Substitutions in a minibinder against a Ser/Thr phosphatase family protein

The target was a Ser/Thr phosphatase family protein from Bacillota, possibly a single domain of it.

Target sequence: MIYAIADLHLDHTGKKSMEVFGKAWKNYQGKIKDYWENVICDDDLVLIPGDISWAMKLEDALKDLNLIESLPGQKILMKGNHDYWWQSLSKINSCQFKTLRFLQNTAYQFGCVGIAGTRAWSNTDLEHEKITEHEKKIFKRELIRLELSLKELTKLKSSFNIAMLHYPPFNRDGKLNEFAALMKEYNINCCIYGHLHGQGHKYIREGFIDGVEFHCVSGDYLSFRPKLIFKEV

The starting design was a 78-residue minibinder: QYSPDERAALVREAEREARERFGVNDPDDDRIRFATTERELQEAVDDVRDEFGDDEVDHQVEEYDLGDGLPLYAVIVE

Predicted structure:
Amino acid sequence: MIYAIADLHLDHTGKKSMEVFGKAWKNYQGKIKDYWENVICDDDLVLIPGDISWAMKLEDALKDLNLIESLPGQKILMKGNHDYWWQSLSKINSCQFKTLRFLQNTAYQFGCVGIAGTRAWSNTDLEHEKITEHEKKIFKRELIRLELSLKELTKLKSSFNIAMLHYPPFNRDGKLNEFAALMKEYNINCCIYGHLHGQGHKYIREGFIDGVEFHCVSGDYLSFRPKLIFKEV
Amino acid sequence: QYSPDERAALVREAEREARERFGVNDPDDDRIRFATTERELQEAVDDVRDEFGDDEVDHQVEEYDLGDGLPLYAVIVE
């Protein structure tokens, strides 16, 4: 089976606790571990679309990554907007994790399922702010990165395709954006995304929309329980 | 609370000290980038990864507390 959960925001150092953002985050790191161990089997896959650790450096992130490594199942990780520890894949892979794989400009296969993705970028966080030229540059760059990953996906022999995004593929008005158009062009069946927290949950869109099944997998939205995304019949 | 001039002076001094520490003393050397907000930090990391290549370089992020809730972030290309 394939599950997903985003926005773990692990902080083994205690320097940045999400608990300051309200009751929804109380004991969230303990809940993540407990629910994961009770739901996930060793032959399952968990997709983690970003905001994994608050660490600034890879060396500091290793404790958080080792916690995930110790949990059941295989994992595919992708960076979010707060994963500053994320380096070249060559450097990250030198840590020789047994159950963690890192998605950047590439794709993975798990059984009949192909997995692609990128962090993306969204204007839902900006609310009513004007979009700068720099933000337009980031948006275009992330579209290029998604297409790089999707092209790698087309080389796989998959019958069901999942796109992992950190940012939701919606404009502020709730319309699907260019990321969603690209996913449709490449025959993506399912899109998972995170990033949206607390009052940001009002922007969540889920279900079958324009040929793609959408799931929000933000940690607090899921009450820190991994969500079933794919079950082979 | 810092005035705009005080803030600018604190930022300039911290940038100078960071450049000395990492050996990037030329003020035009872009192997080090600075930010005072998390949004600017995200942008600086993205720019370093793109301009130097995701597969070609690594980076460091250093955080300095300038006081009164004013951070300085340094992104150093390795």

The site on the target combined a largely basic helical face, bearing His134, Lys137, Ile138, Arg141 and Arg145, with loops carrying Met56, Tyr84, Gln87, Ser88, Arg119 and Trp121. Every structure and binding outcome here came from computation rather than experiment. Each trial modified the best design so far, called the parent, and was compared with it.

Trial 1. Once tyrosine was put in place of Val61, the predicted interaction with the target was severely undermined. The valine, on the binder's second strand, had rested against target Met56. The variant could not be placed reliably, so I can only infer that the ring was too bulky there.

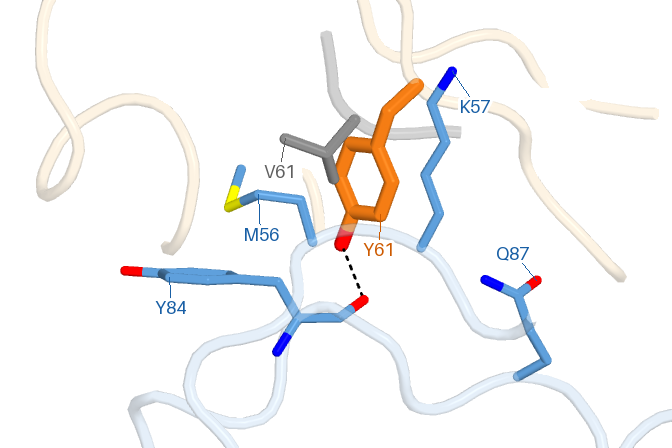
Tyrosine in place of Val61 near target Met56 and Tyr84, with the old side chain gray, the new one orange and target residues blue. Throughout, dashed lines are the polar contacts of just the one model drawn; the description keeps to bonds found in a majority of the models.

Trial 2. With glutamate in place of Asp46 and alanine in place of Asp54, the complex was predicted to form less readily. Asp46, on the binder's second helix, had formed a salt bridge with target Arg119, and Asp54, in the following loop, with target Arg145. No dependable model emerged, and either lengthening one acid or removing the other could have been responsible.

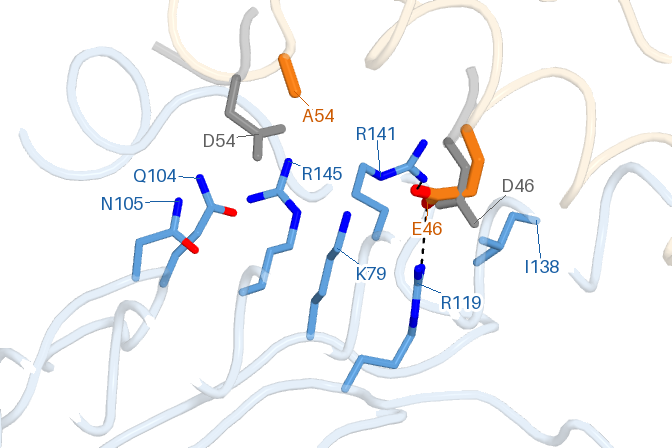
Glutamate in place of Asp46 and alanine in place of Asp54, with target Arg119, Arg141 and Arg145.

Trial 3. For alanine in place of Asp46 together with asparagine in place of Asp58, the computed verdict was a loss. Alanine could not pair with target Arg119. Asp58, in the binder's loop, had hydrogen-bonded to target Ser88 and lain against Gln87 and Lys91. The variant's placement was uncertain, and this trial could not separate the substitutions.

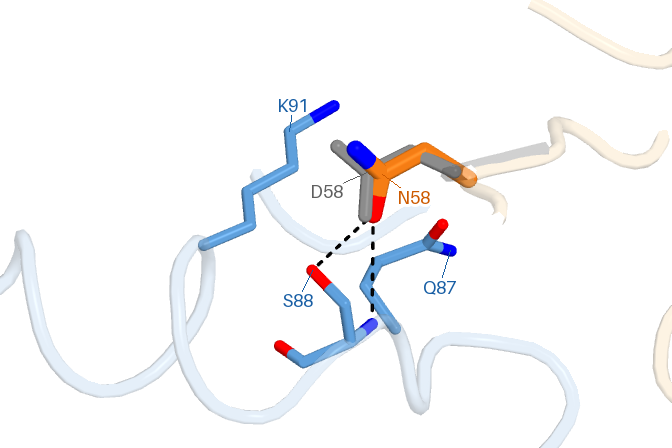
Asparagine in place of Asp58, with target Gln87, Ser88 and Lys91.

Trial 4. Predicted binding with glutamate in place of Arg49 and phenylalanine in place of Glu51 was on a par with the parent. On the second helix, position 49 traded packing on target Gln87 for salt bridges with Lys79, Arg141 and Arg145. Glu51 had only grazed target Lys137, and phenylalanine found no lasting partner. Binder Asp47 lost its bridge to target Arg141, among other shifts, so the new pairings may have been offset. The parent was kept.

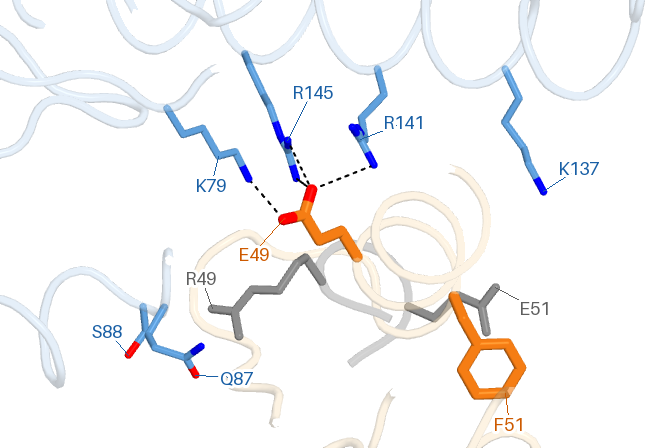
Glutamate in place of Arg49 and phenylalanine in place of Glu51, with target Lys79, Gln87, Lys137, Arg141 and Arg145.

Trial 5. Once glycine stood in place of Asp46, the modelled interaction was greatly weakened. No trustworthy complex was obtained. Glycine removed the carboxylate that had met target Arg119 and may also have loosened the helix. With the glutamate and alanine variants, this suggested that both the charge and the reach of aspartate mattered, although only glycine was tested alone.

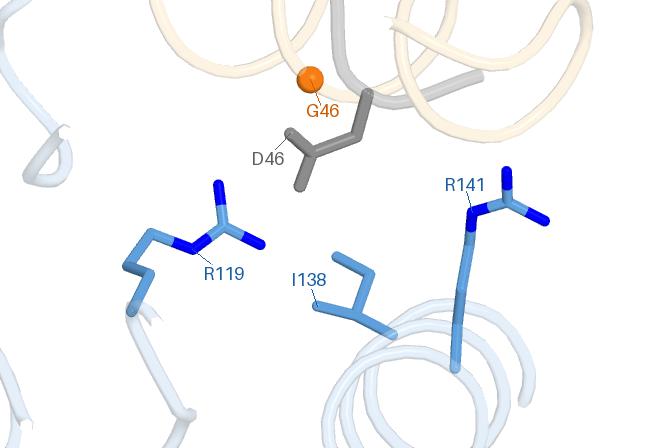
Glycine in place of Asp46, with target Arg119, Ile138 and Arg141.

Trial 6. With tyrosine in place of Asp54, the complex was expected to form less readily. The loop aspartate had paired with target Arg145, and the variant had no well-defined position on the target. Like the earlier alanine, tyrosine lacked the negative charge, so this polar spot probably suited a small acid.

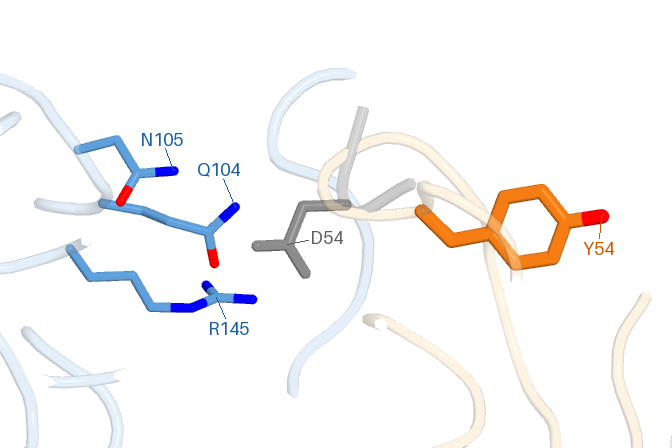
Tyrosine in place of Asp54, with target Gln104, Asn105 and Arg145.

Trial 7. The computed verdict on aspartate in place of Glu78 was neutral. The binder's last residue had formed a salt bridge with target Lys91, which the shorter acid scarcely reached. Binder Arg39 also left target Trp121. The terminal bridge apparently contributed little, as is common for exposed, mobile ion pairs, and the parent stayed.

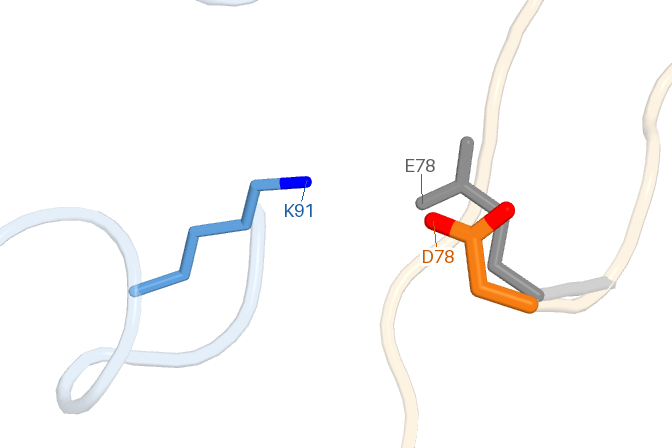
Aspartate in place of Glu78, with target Lys91.

Trial 8. Aspartate in place of Glu43 gave predicted binding level with the parent. The glutamate, on the second helix, had packed against target His134 and Ile138, close to the like charge of Glu135. Aspartate escaped that repulsion and hydrogen-bonded to His134, but gave up Ile138, while binder Asp47 lost its bridge to target Arg141. These effects may have cancelled, and the substitution was not retained.

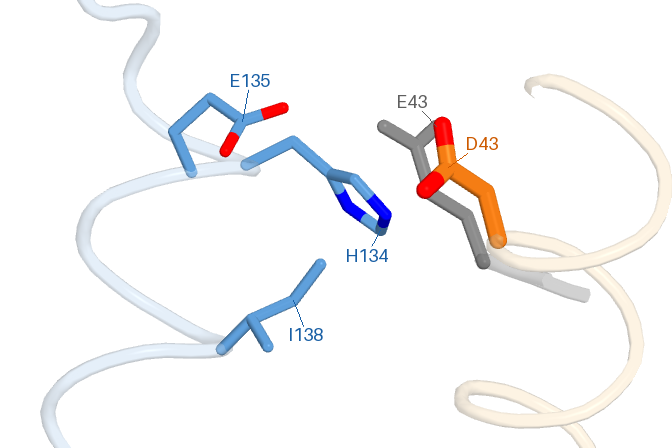
Aspartate in place of Glu43, with target His134, Glu135 and Ile138.

Trial 9. Once glycine was introduced in place of Asp47, the predicted interaction was weakened. This helical aspartate had hydrogen-bonded to target His134 and paired with Lys137 and Arg141. The resulting model was unreliable; lost charge complementarity, a floppier helix or both could explain the decline.

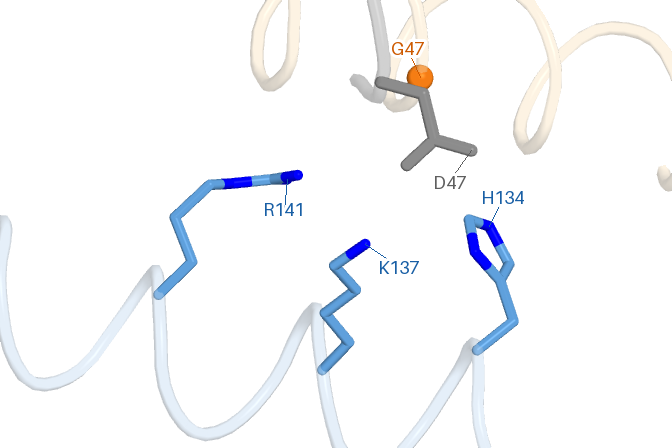
Glycine in place of Asp47, with target His134, Lys137 and Arg141.

Trial 10. With tryptophan in place of Leu41, the complex formed less readily in the prediction. The leucine, early in the second helix, had packed against target Tyr84. The variant found no convincing docked arrangement, and I suspect the rigid indole was too large for the space.

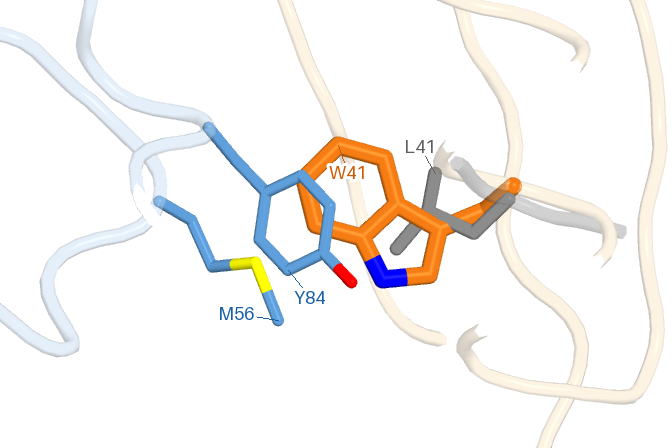
Tryptophan in place of Leu41, laid onto the parent's pose, with target Met56 and Tyr84.

Trial 11. For phenylalanine in place of Arg39, the computed verdict was no real change. Both side chains lay against target Trp121 from the second helix, so either an arginine or an aromatic ring seemed able to cover the indole. Elsewhere, binder Asp50 lost its bridge to target Arg141, and binder Glu43 was no longer close to target Glu135. Arginine stayed.

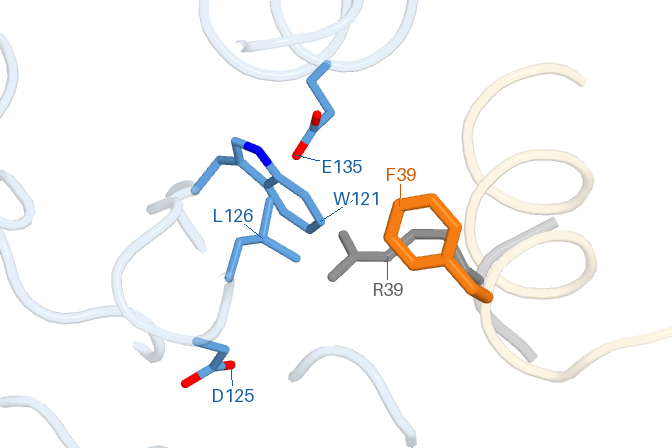
Phenylalanine in place of Arg39, with target Trp121 and Glu135.

Trial 12. Predicted binding with phenylalanine in place of Glu43 showed a gain over the parent. The ring packed against target His134, Glu135 and Ile138 without the glutamate's charge repulsion. Since aspartate had also avoided that repulsion to no net benefit, the nonpolar packing probably mattered. Binder Gln42 gained a hydrogen bond to target Tyr84, and binder Asp46 bridged to target Arg145, though it neared the acidic Glu142. This variant became the parent.

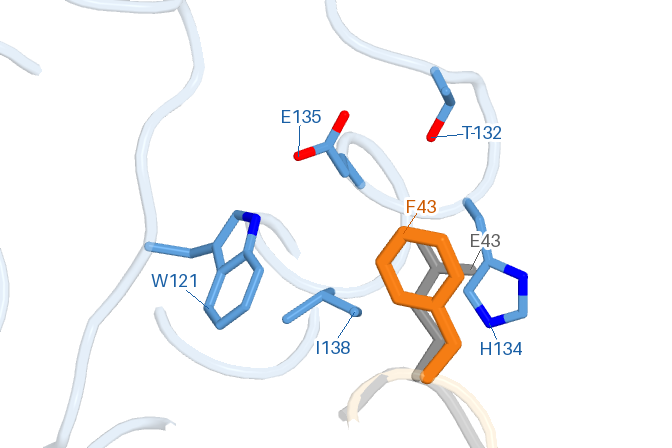
Phenylalanine in place of Glu43, with target His134, Glu135 and Ile138.

Trial 13. Once tyrosine was put in place of Asp50, the modelled interaction was strengthened. In the parent, this helical aspartate had formed salt bridges with target Arg141 and Arg145. Tyrosine gave those up but stayed against Arg141, and an aromatic face can lie favorably along an arginine side chain. Binder Arg39 regained contact with target Trp121, lost in the previous trial, while binder Asp54 lost its bridge to target Arg145. That bridge was therefore not indispensable in this setting. The tyrosine was carried forward.

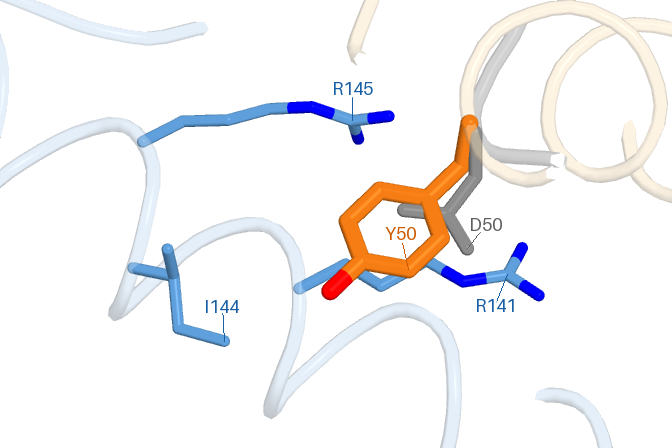
Tyrosine in place of Asp50, with target Arg141, Ile144 and Arg145.

Trial 14. With aspartate in place of Glu38 and asparagine in place of Asp58, the complex was predicted to form more readily. Position 38, on the second helix, kept its hydrogen bonds to target His82 and Tyr84, and position 58 kept its contacts with target Gln87, Ser88 and Lys91. Nearby, binder Gln42 packed on target Trp121 and binder Val45 on target Tyr84, while some hydrogen bonds shifted or disappeared. The helix may have seated more closely, but neither substitution could be credited alone. Both were carried forward, and the tolerance of asparagine here pointed to the alanine as the likelier cause of the loss in trial 3.

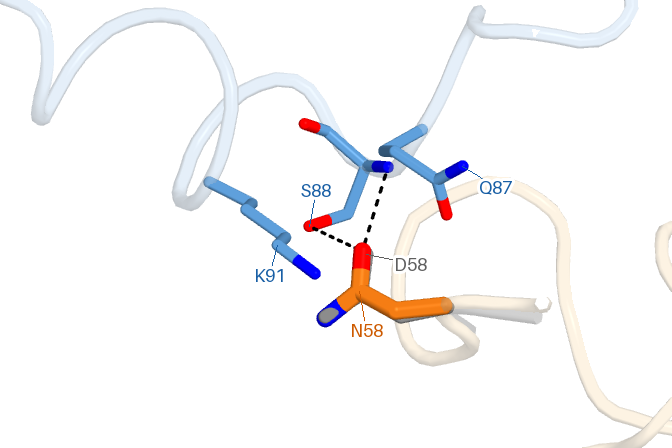
Asparagine in place of Asp58, with target Gln87, Ser88 and Lys91.

Trial 15. The computed verdict on leucine in place of Val57 was a loss. The loop valine had only brushed target Gln87 and Ser88. With leucine, the binder's backbone hydrogen-bonded to that of Ser88, while binder Asp47 stopped packing on target His134. These small changes did not clearly explain the result, and valine stayed.

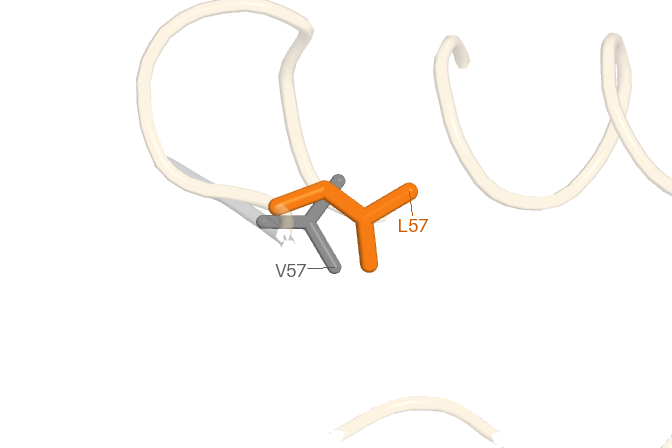
Leucine in place of Val57, with no target residue near enough to draw.

Trial 16. Predicted binding with arginine in place of Gln60 and isoleucine in place of Pro71 matched the parent. On the second strand, the glutamine had made only a glancing contact with target Lys57. Arginine bridged to target Glu59 but also lay against the like-charged Lys57, perhaps cancelling the benefit. Position 71, on the third strand, had no persistent target contact either way. Neither substitution was kept.

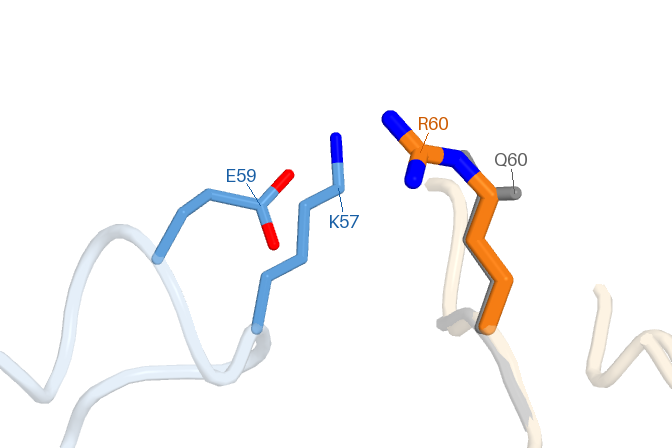
Arginine in place of Gln60, with target Lys57 and Glu59.

Trial 17. Once alanine stood in place of Arg16, the predicted interaction was preserved. Neither side chain engaged the target from the binder's first helix, consistent with a position outside the interface. The parent was left unchanged.

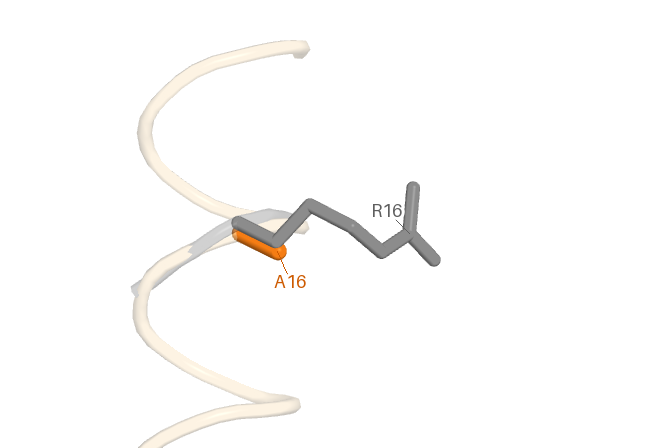
Alanine in place of Arg16, with no target residue near enough to draw.

The best design overall came from trial 14 and carried Asp38, Phe43, Tyr50 and Asn58. It had a confidently modelled interface and was predicted to bind far better than the start.

Final sequence: QYSPDERAALVREAEREARERFGVNDPDDDRIRFATTDRELQFAVDDVRYEFGDDEVNHQVEEYDLGDGLPLYAVIVE

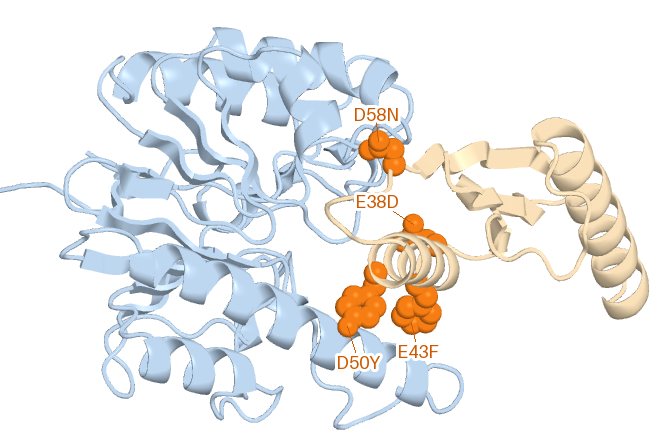
The final complex, with the target pale blue, the binder pale orange and side chains differing from the start as orange spheres.

Taken together, the predictions favored a second helix presenting both acids and aromatic rings to the target's basic face. Binder Asp46 paired with target Arg119, Arg141 and Arg145, and binder Asp47 with Lys137 and Arg141. On either side, they preferred phenylalanine at 43, over target His134 and Ile138, and tyrosine at 50, against target Arg141. In the loop they favored aspartate at 54, which met target Gln104, Asn105 and again Arg145 in the final model.

Against the target's loops, the preferred design had moderate aliphatic side chains, Leu41 and Val61, on target Tyr84 and Met56. Its polar residues supplied hydrogen bonds: Asp38 to target His82 and Tyr84, Gln42 to Asn81, Asn58 to Ser88, and His59 to Tyr84 and Gln87.

The predictions argued against glycine at 46 or 47, large aromatics at 41, 54 or 61, and leucine at 57. Extra salt bridges from positions 49 and 60, each tested in a paired substitution, brought no net predicted gain, so charge pairing alone was a poor guide to what this target favored.